This site asks a binder to handle two kinds of chemistry at once. One part is helical, with acidic and basic side chains scattered among hydrophobic ones. The other is an exposed strand, whose backbone offers hydrogen bonds to a chain lying alongside it. The target is a DUF4296 domain-containing protein from Bacteroidales, and the binder is a nanobody. All structures and changes in binding described here are computed predictions, not measurements.

Target sequence: MKLKLKTIFFSAVILFSFFTCKGENYEIQKNRELLKDYFLCCCMYYGFKSTDLGNIDRSKSVYFDVLNYSLPALQKVDSLANNFISTIEISSYENKDSKNIIILSIEEYKSKRVDQFIKSMDIYMIKETLIRGEE

Starting nanobody: QWQLVESGGGLVQAGGSLRLSCTASGFTFSSKTMGWYRQTAGNEREWVALISRSGGEFYADSVKGRFTISRDNAKNTVYLQMNSLKPEDTAVYYCTAREPGIFEIRTVYWGQGTPVTVSS

Backbone model:
């Protein structure tokens, strides 16, 4: 009985995966938009890390609950944001008074560089196993 | 055995409102990301809204500003308040519960659905 249920469950999972392929354009674009928003969230975290923001803001942990990407994508986007913010700090040192973290992060968020990077994360999208009407 | 039971669907005139409810049992409700999907005849399912374990709310562009998702962990219930309804909102609405995790595969539980019809 348990083996039969596991076999049926596995077969149903495969069938649902095949039936979802028609809607992938909308799901892919929504996933990319959300991961791109996660990039901006990480920019805010690193840009204001010296303040109390990191202690009171929970946005990064919320994204772990809602993103449809495996851990490597989250880590790579997090690193991309940290590296970008570090470049601003270097530019601020060279210009002495540059503190335009938010507007520069919004500009990078909108850039082709970030858009192309987010698209390259498609290989890390999570495959969802759909279970309906279990009795 | 787990259950997700949707209710609150029905027929409503355009511009009207409906509130959907989904009561869960048989798993730990507070540990799940809850959500709503909808499906029209002959089309793929469409994501509508998600609410994280910590209460973060996320919406499809087509429903932002009109729909509000909420959860009550004490009642094991997730809600979808649908305002300013349009005929294109006509669909079967499904409650979903997502297992936590960021691994290659994720289990998503689906309810039986509640039909919503918005007449012009």
């Amino acid at each position: 009985m348990k083996l039969k249920l596991k076999t049926i469950f596995f077969s149903a999972v495969i069938l649902f995966s095949f039936f979802t392929c028609k809607g992938e354009n909308y799901e892919i674009q929504k996933n990319r938009e959300l991961l791109k928003d996660y990039f901006l969230c990480c920019c805010m975290y690193y840009g204001f890390k010296s303040t109390d923001l990191g202690n009171i803001d929970r946005s990064k942990s919320v994204y772990f609950d809602v993103l449809n990407y495996s851990l490597p994508a989250l880590q790579k986007v997090d690193s991309l944001a940290n590296n970008f913010i570090s470049t601003i700090e270097i530019s601020s040192y060279e210009n002495k008074d540059s503190k335009n973290i938010i507007i520069l992060s919004i500009e990078e968020y909108k850039s082709k560089r970030v858009d192309q990077f987010i698209k390259s994360m498609d290989i890390y999208m999570i495959k969802e196993t759909l279970i309906r009407g279990e009795e | 055995q787990w259950q997700l039971v949707e209710s609150g669907g029905g027929l409503v005139q355009a511009g009207g409102s409906l509130r959907l409810s989904c009561t869960a049992s048989g798993f730990t409700f507070s540990s799940k990301t809850m959500g709503w999907y909808r499906q029209t005849a002959g089309n793929e399912r469409e994501w509508v809204a998600l609410i994280s374990r910590s209460g973060g709310e996320f919406y499809a562009d087509s429903v932002k500003g009109r729909f509000t998702i909420s959860r009550d962990n004490a009642k094991n219930t997730v809600y979808l308040q649908m305002n300013s309804l349009k005929p294109e909102d006509t669909a079967v609405y499904y409650c979903t519960a997502r297992e936590p995790g960021i691994f290659e595969i994720r289990t998503v539980y689906w309810g039986q659905g509640t039909p919503v019809t918005v007449s012009s």

Numbering runs sequentially along each chain rather than following an antibody scheme. Each variant is built from, and compared with, the best design so far, called the reference.

## Variant 1: T33N/G56R

Binder T33, in CDR1, hydrogen-bonds to the backbone of target D65, while G56 in CDR2 grazes target V62. Mutating both is predicted to be damaging, and the reference stands. No reliable complex emerges. Asparagine may miss the threonine's hydrogen bond, or arginine may crowd the site, but the two effects cannot be separated.

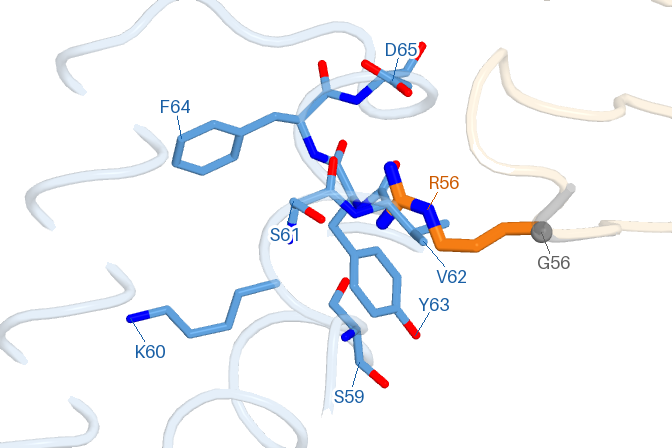
G56R laid onto the reference pose near target V62 and D65, with the old side chain gray, the new one orange and target residues blue. In every panel, a dashed line is a polar contact in that particular model; the text counts only contacts that most of the models share.

## Variant 2: S54M/F103Y

S54 in CDR2 lightly touches target V62 and D65, and F103 in CDR3 skims target S70 and I126. The pair is predicted to be tolerated, with no real change, and is not kept. Methionine now rests against target R58 and V62, while tyrosine stays as peripheral as phenylalanine. More contact need not mean a better design.

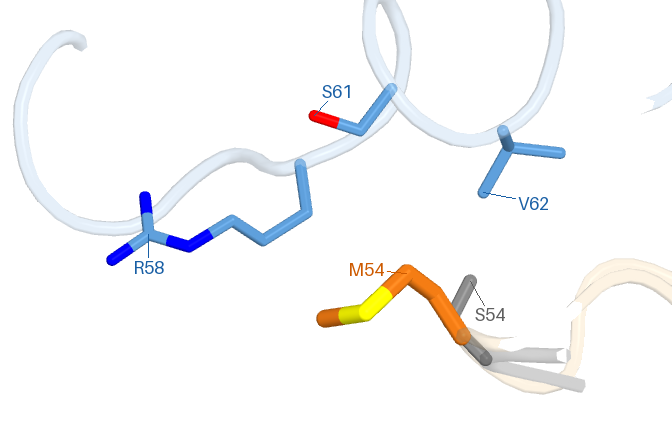
S54M beside target R58, S61 and V62.

## Variant 3: T107P

T107 in CDR3 lies against target I131. Proline here is predicted to be damaging and is dropped. The model cannot place this variant with confidence. The flanking binder residues, R106 and V108, pair with the target strand through their backbones, and proline's constrained ring probably distorts that stretch.

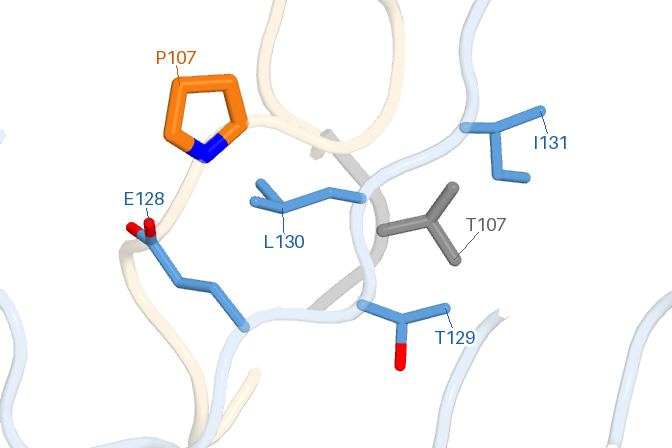
T107P overlaid on the reference pose along target E128 to I131.

## Variant 4: S52I

The small S52 of CDR2 sits against target D65. Its replacement is predicted to be damaging, so serine stays. There is no dependable structure to inspect, but a branched hydrocarbon is plausibly a poor neighbour for a carboxylate.

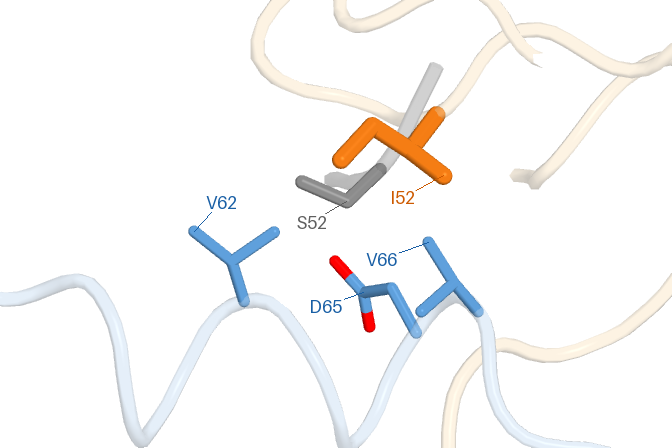
S52I with target V62, D65 and V66.

## Variant 5: S52H/R106F

Binder S52 touches target D65. R106 in CDR3 forms a salt bridge with target E128, hydrogen-bonds to target N68 and the L67 backbone, leans on target I126 and pairs with the strand. The double mutation is predicted to be damaging and is discarded. No convincing pose results. Phenylalanine cannot supply arginine's polar side-chain contacts, although the larger residue at 52 may share the blame.

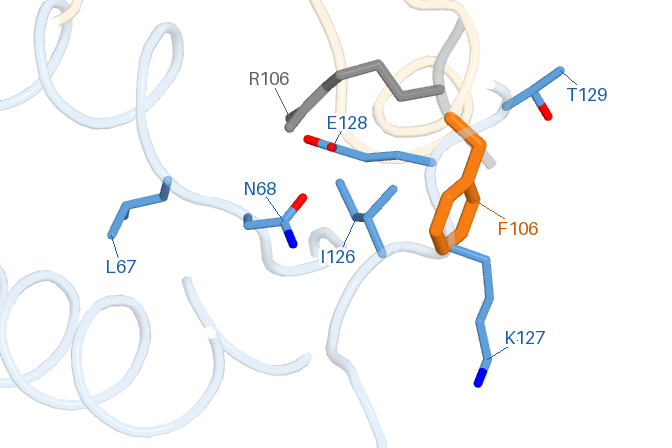
R106F laid onto the reference pose among target L67, N68, I126 and E128.

## Variant 6: P100G

P100 in CDR3 makes no lasting contact with the target. Glycine is predicted to be advantageous, and this variant becomes the reference.

G100 itself only brushes target D65, and the larger changes lie elsewhere. Framework Y37 gains hydrogen bonds to target E27 and K30, and binder L50 meets target V66. In exchange, binder I102 and E104 lose their backbone bonds to target L71 and K127, and binder R106 leaves target I126. Removing the rigid proline probably lets the loop relax and the nanobody settle against the helices.

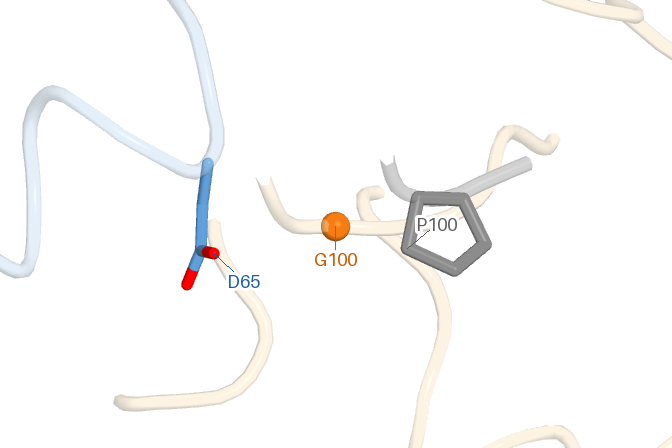
P100G next to target D65.

## Variant 7: I105E

I105 in CDR3 makes glancing contact with target I126, K127 and T129. This mutation is predicted to be advantageous and joins P100G in the reference. E105 still only skirts target I126 and K127, but binder R106 and W110 gain packing against target I126 and R132, respectively, and binder R98 no longer sits near the like-charged target K30. Glutamate may suit an exposed position near a lysine, though no salt bridge appears.

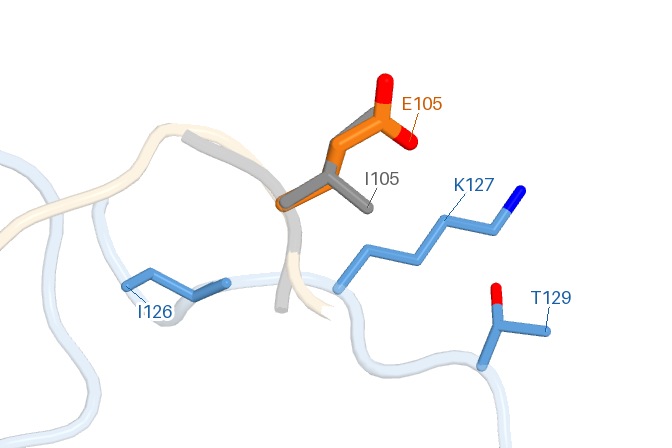
I105E near target I126, K127 and T129.

## Variant 8: F103L

Binder F103 lies at the fringe of target Y69, S70 and I126. Leucine is predicted to be tolerated but neutral, leaving the reference unchanged. It keeps the same faint contacts, and binder R98 adds a hydrogen bond to the backbone of target L67. The aromatic ring seems dispensable.

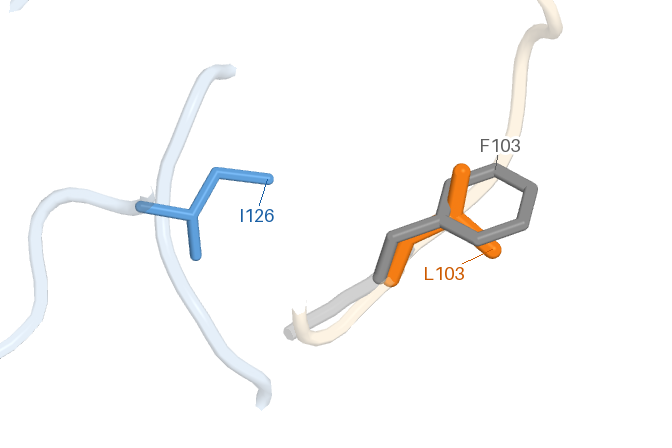
F103L beside target I126.

## Variant 9: I102F/E105Y

I102 in CDR3 nestles among target F64, S70, L71 and L74, while binder E105 grazes target I126 and K127. Together the two aromatics are predicted to be damaging, and neither is retained.

F102 keeps the same neighbours, Y105 lies against target K127, and the backbone bonds to target L71 and K127 return. However, binder G101 loses its hydrogen bond to target D65, and binder W110 its packing against target R132. The added bulk may shift the loop, or losing the glutamate may be the cost.

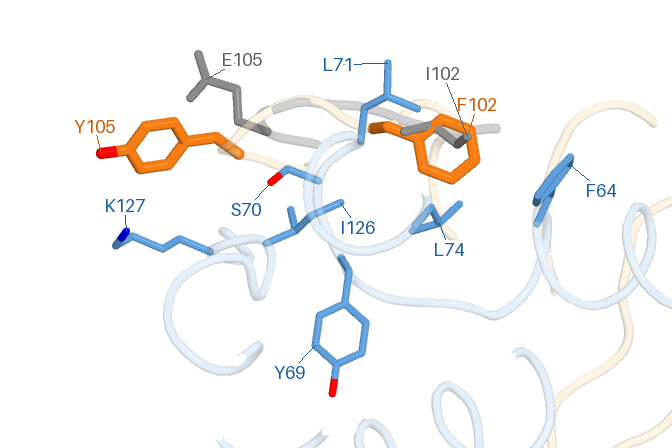
I102F/E105Y with target F64, L71, L74, I126 and K127.

## Variant 10: S54E/F58V

In CDR2, S54 barely reaches target V62, whereas F58 covers target L34, V62, Y63 and V66. The combination is predicted to be advantageous, and both mutations enter the reference.

E54 forms a salt bridge with target R58 and a hydrogen bond with target S61. The smaller valine retains target L34 and V66, and binder S52 now also meets target V62. The gain comes despite binder R98 again approaching target K30, and binder I102 leaving target S70. Charge pairing is an attractive explanation, since the variant with methionine at 54 reached the same arginine without benefit, but neither mutation is tested alone.

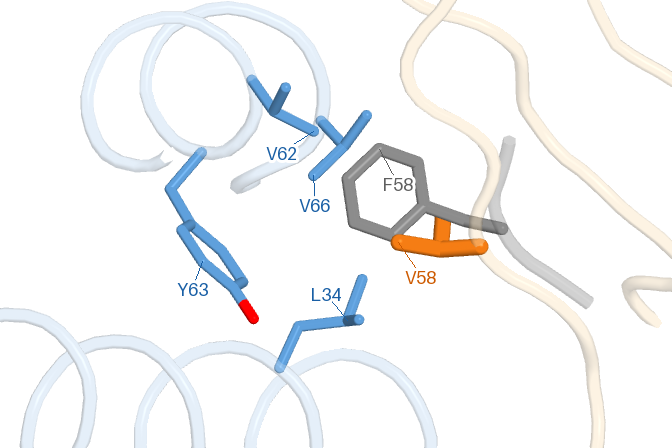
F58V facing target L34, V62, Y63 and V66.

## Variant 11: S52I

Binder S52 now sits against both target V62 and D65. In this setting, isoleucine is predicted to be severely damaging and is rejected. It touches the same two residues, but binder T33 loses its bond to target D65, and binder Y37 trades target E27 and K30 for E128. The larger side chain seems to act as a wedge, which would also fit the earlier variants with isoleucine or histidine here.

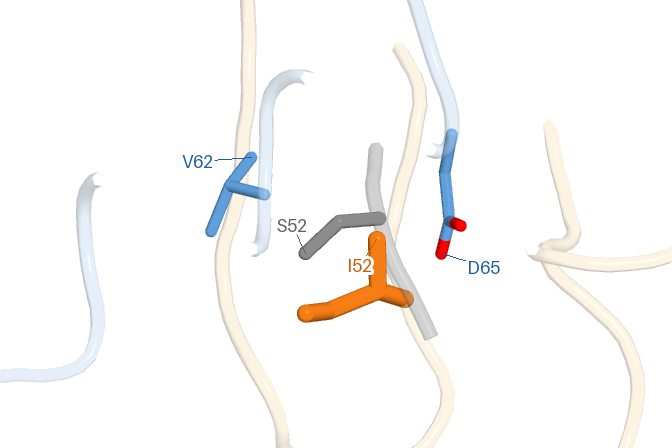
S52I against target V62 and D65.

## Variant 12: T33V

Binder T33 hydrogen-bonds to the backbone of target D65, and valine offers nearly the same shape without the hydroxyl. The swap is predicted to be damaging, so threonine remains. V33 touches target D65 but makes no hydrogen bond. Binder Y37 also loses target E27, and binder W2 loses target R132 and G133. The hydroxyl probably helps position the whole nanobody.

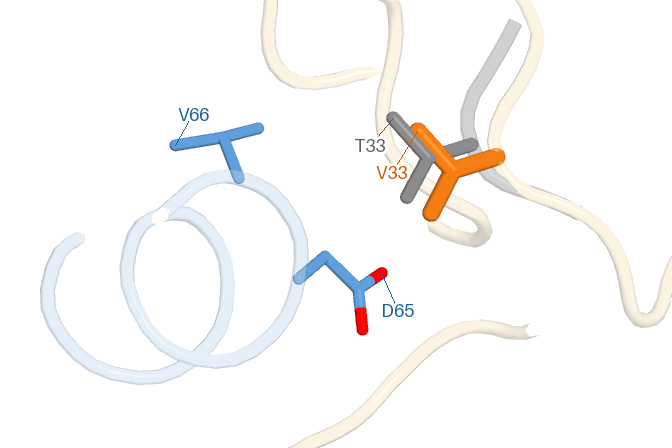
T33V beside target D65 and V66.

## Variant 13: G100I

Binder G100 has only slight contact with target D65. Adding an isoleucine side chain is predicted to be damaging, and glycine is kept. I100 packs against target F64 and D65, and the backbone bonds to target L71 and K127 reappear, but binder Y37 loses both hydrogen bonds. This resembles the arrangement with proline, suggesting that glycine permits a better overall fit than either larger residue.

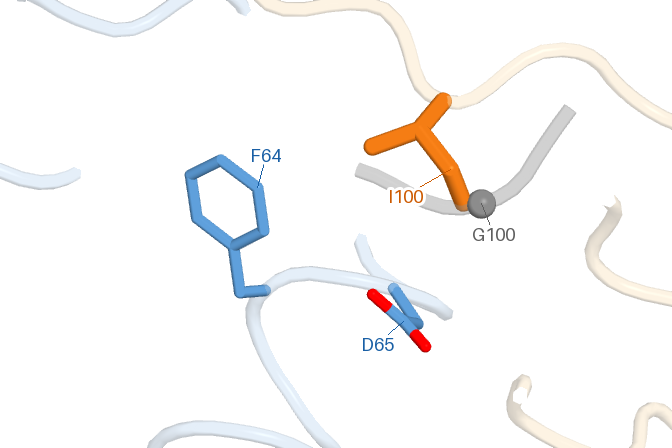
G100I with target F64 and D65.

## Variant 14: R106D

In the reference, binder R106 hydrogen-bonds to the backbones of target L67 and T129 and rests on target I126. Reversing its charge is predicted to be strongly damaging, and the variant is set aside. No trustworthy pose is found. Aspartate is probably too short to reach target L67 and may be repelled by target E128.

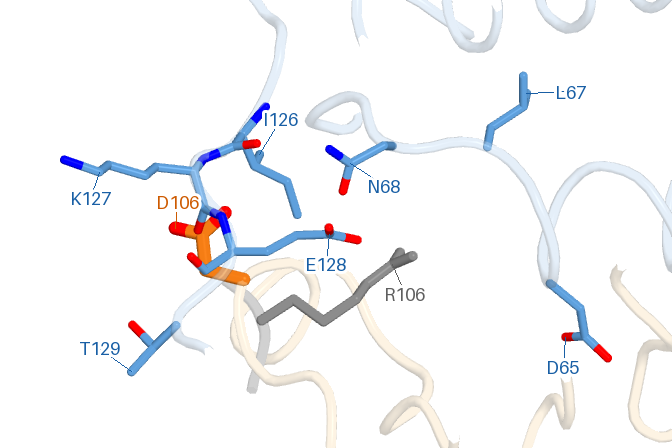
R106D superimposed on the reference pose near target L67, I126, E128 and T129.

## Variant 15: F103Q

Binder F103 still just brushes target Y69, S70 and I126. Glutamine is predicted to be tolerated, making essentially no difference, and is not adopted. Its contacts are equally slight, while binder R106 shifts its packing from target I126 to E128. As with tyrosine and leucine, the side chain here appears to contribute little.

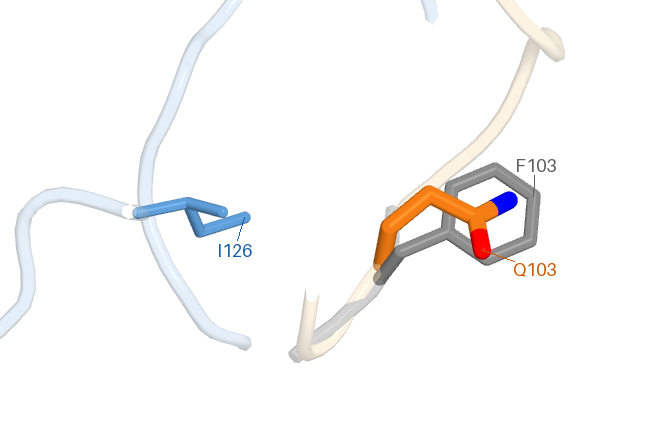
F103Q near target I126.

## What the target wants

The best design carries S54E/F58V/P100G/I105E. It is predicted to bind far better than the starting nanobody, and its interface is modelled with confidence.

Final nanobody: QWQLVESGGGLVQAGGSLRLSCTASGFTFSSKTMGWYRQTAGNEREWVALISREGGEVYADSVKGRFTISRDNAKNTVYLQMNSLKPEDTAVYYCTAREGGIFEERTVYWGQGTPVTVSS

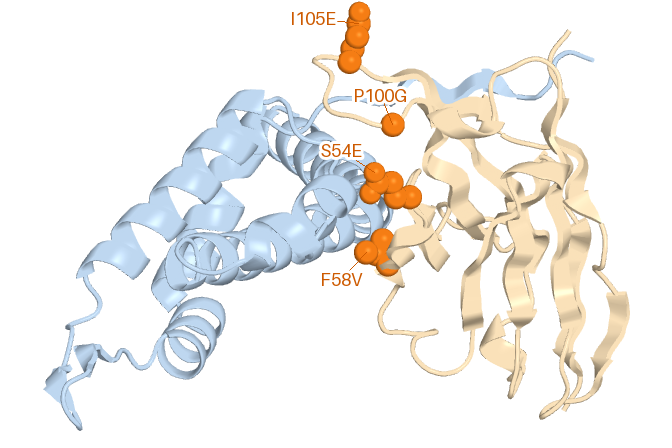
The whole final complex, with the target pale blue, the binder pale orange and the mutated side chains as orange spheres.

Along the target strand, the predictions favor an undistorted binder backbone from R106 to W110, paired with target T129, I131 and G133. Hydrophobic V108 and W110 cover target L130, and the long, positive R106 reaches the backbone of target L67.

On the helical side, they favor a hydroxyl at binder position 33 and a small residue at 52, both beside target D65, which also pairs with binder R53. Binder R98 bridges to target E128, and binder I102 occupies the hydrophobic patch of target F64, L71 and L74. Glycine at binder position 100 is preferred, apparently because it lets Y37 reach target E27 and K30. Glutamate is favored at binder position 105, and also at 54, opposite target R58, at least in company with valine at 58. Binder position 103 accepts varied chemistry.

The predictions argue against bulk at binder positions 52 and 100, proline at 107, loss of the hydroxyl at 33, an acid at 106, and aromatics at 102 and 105 together.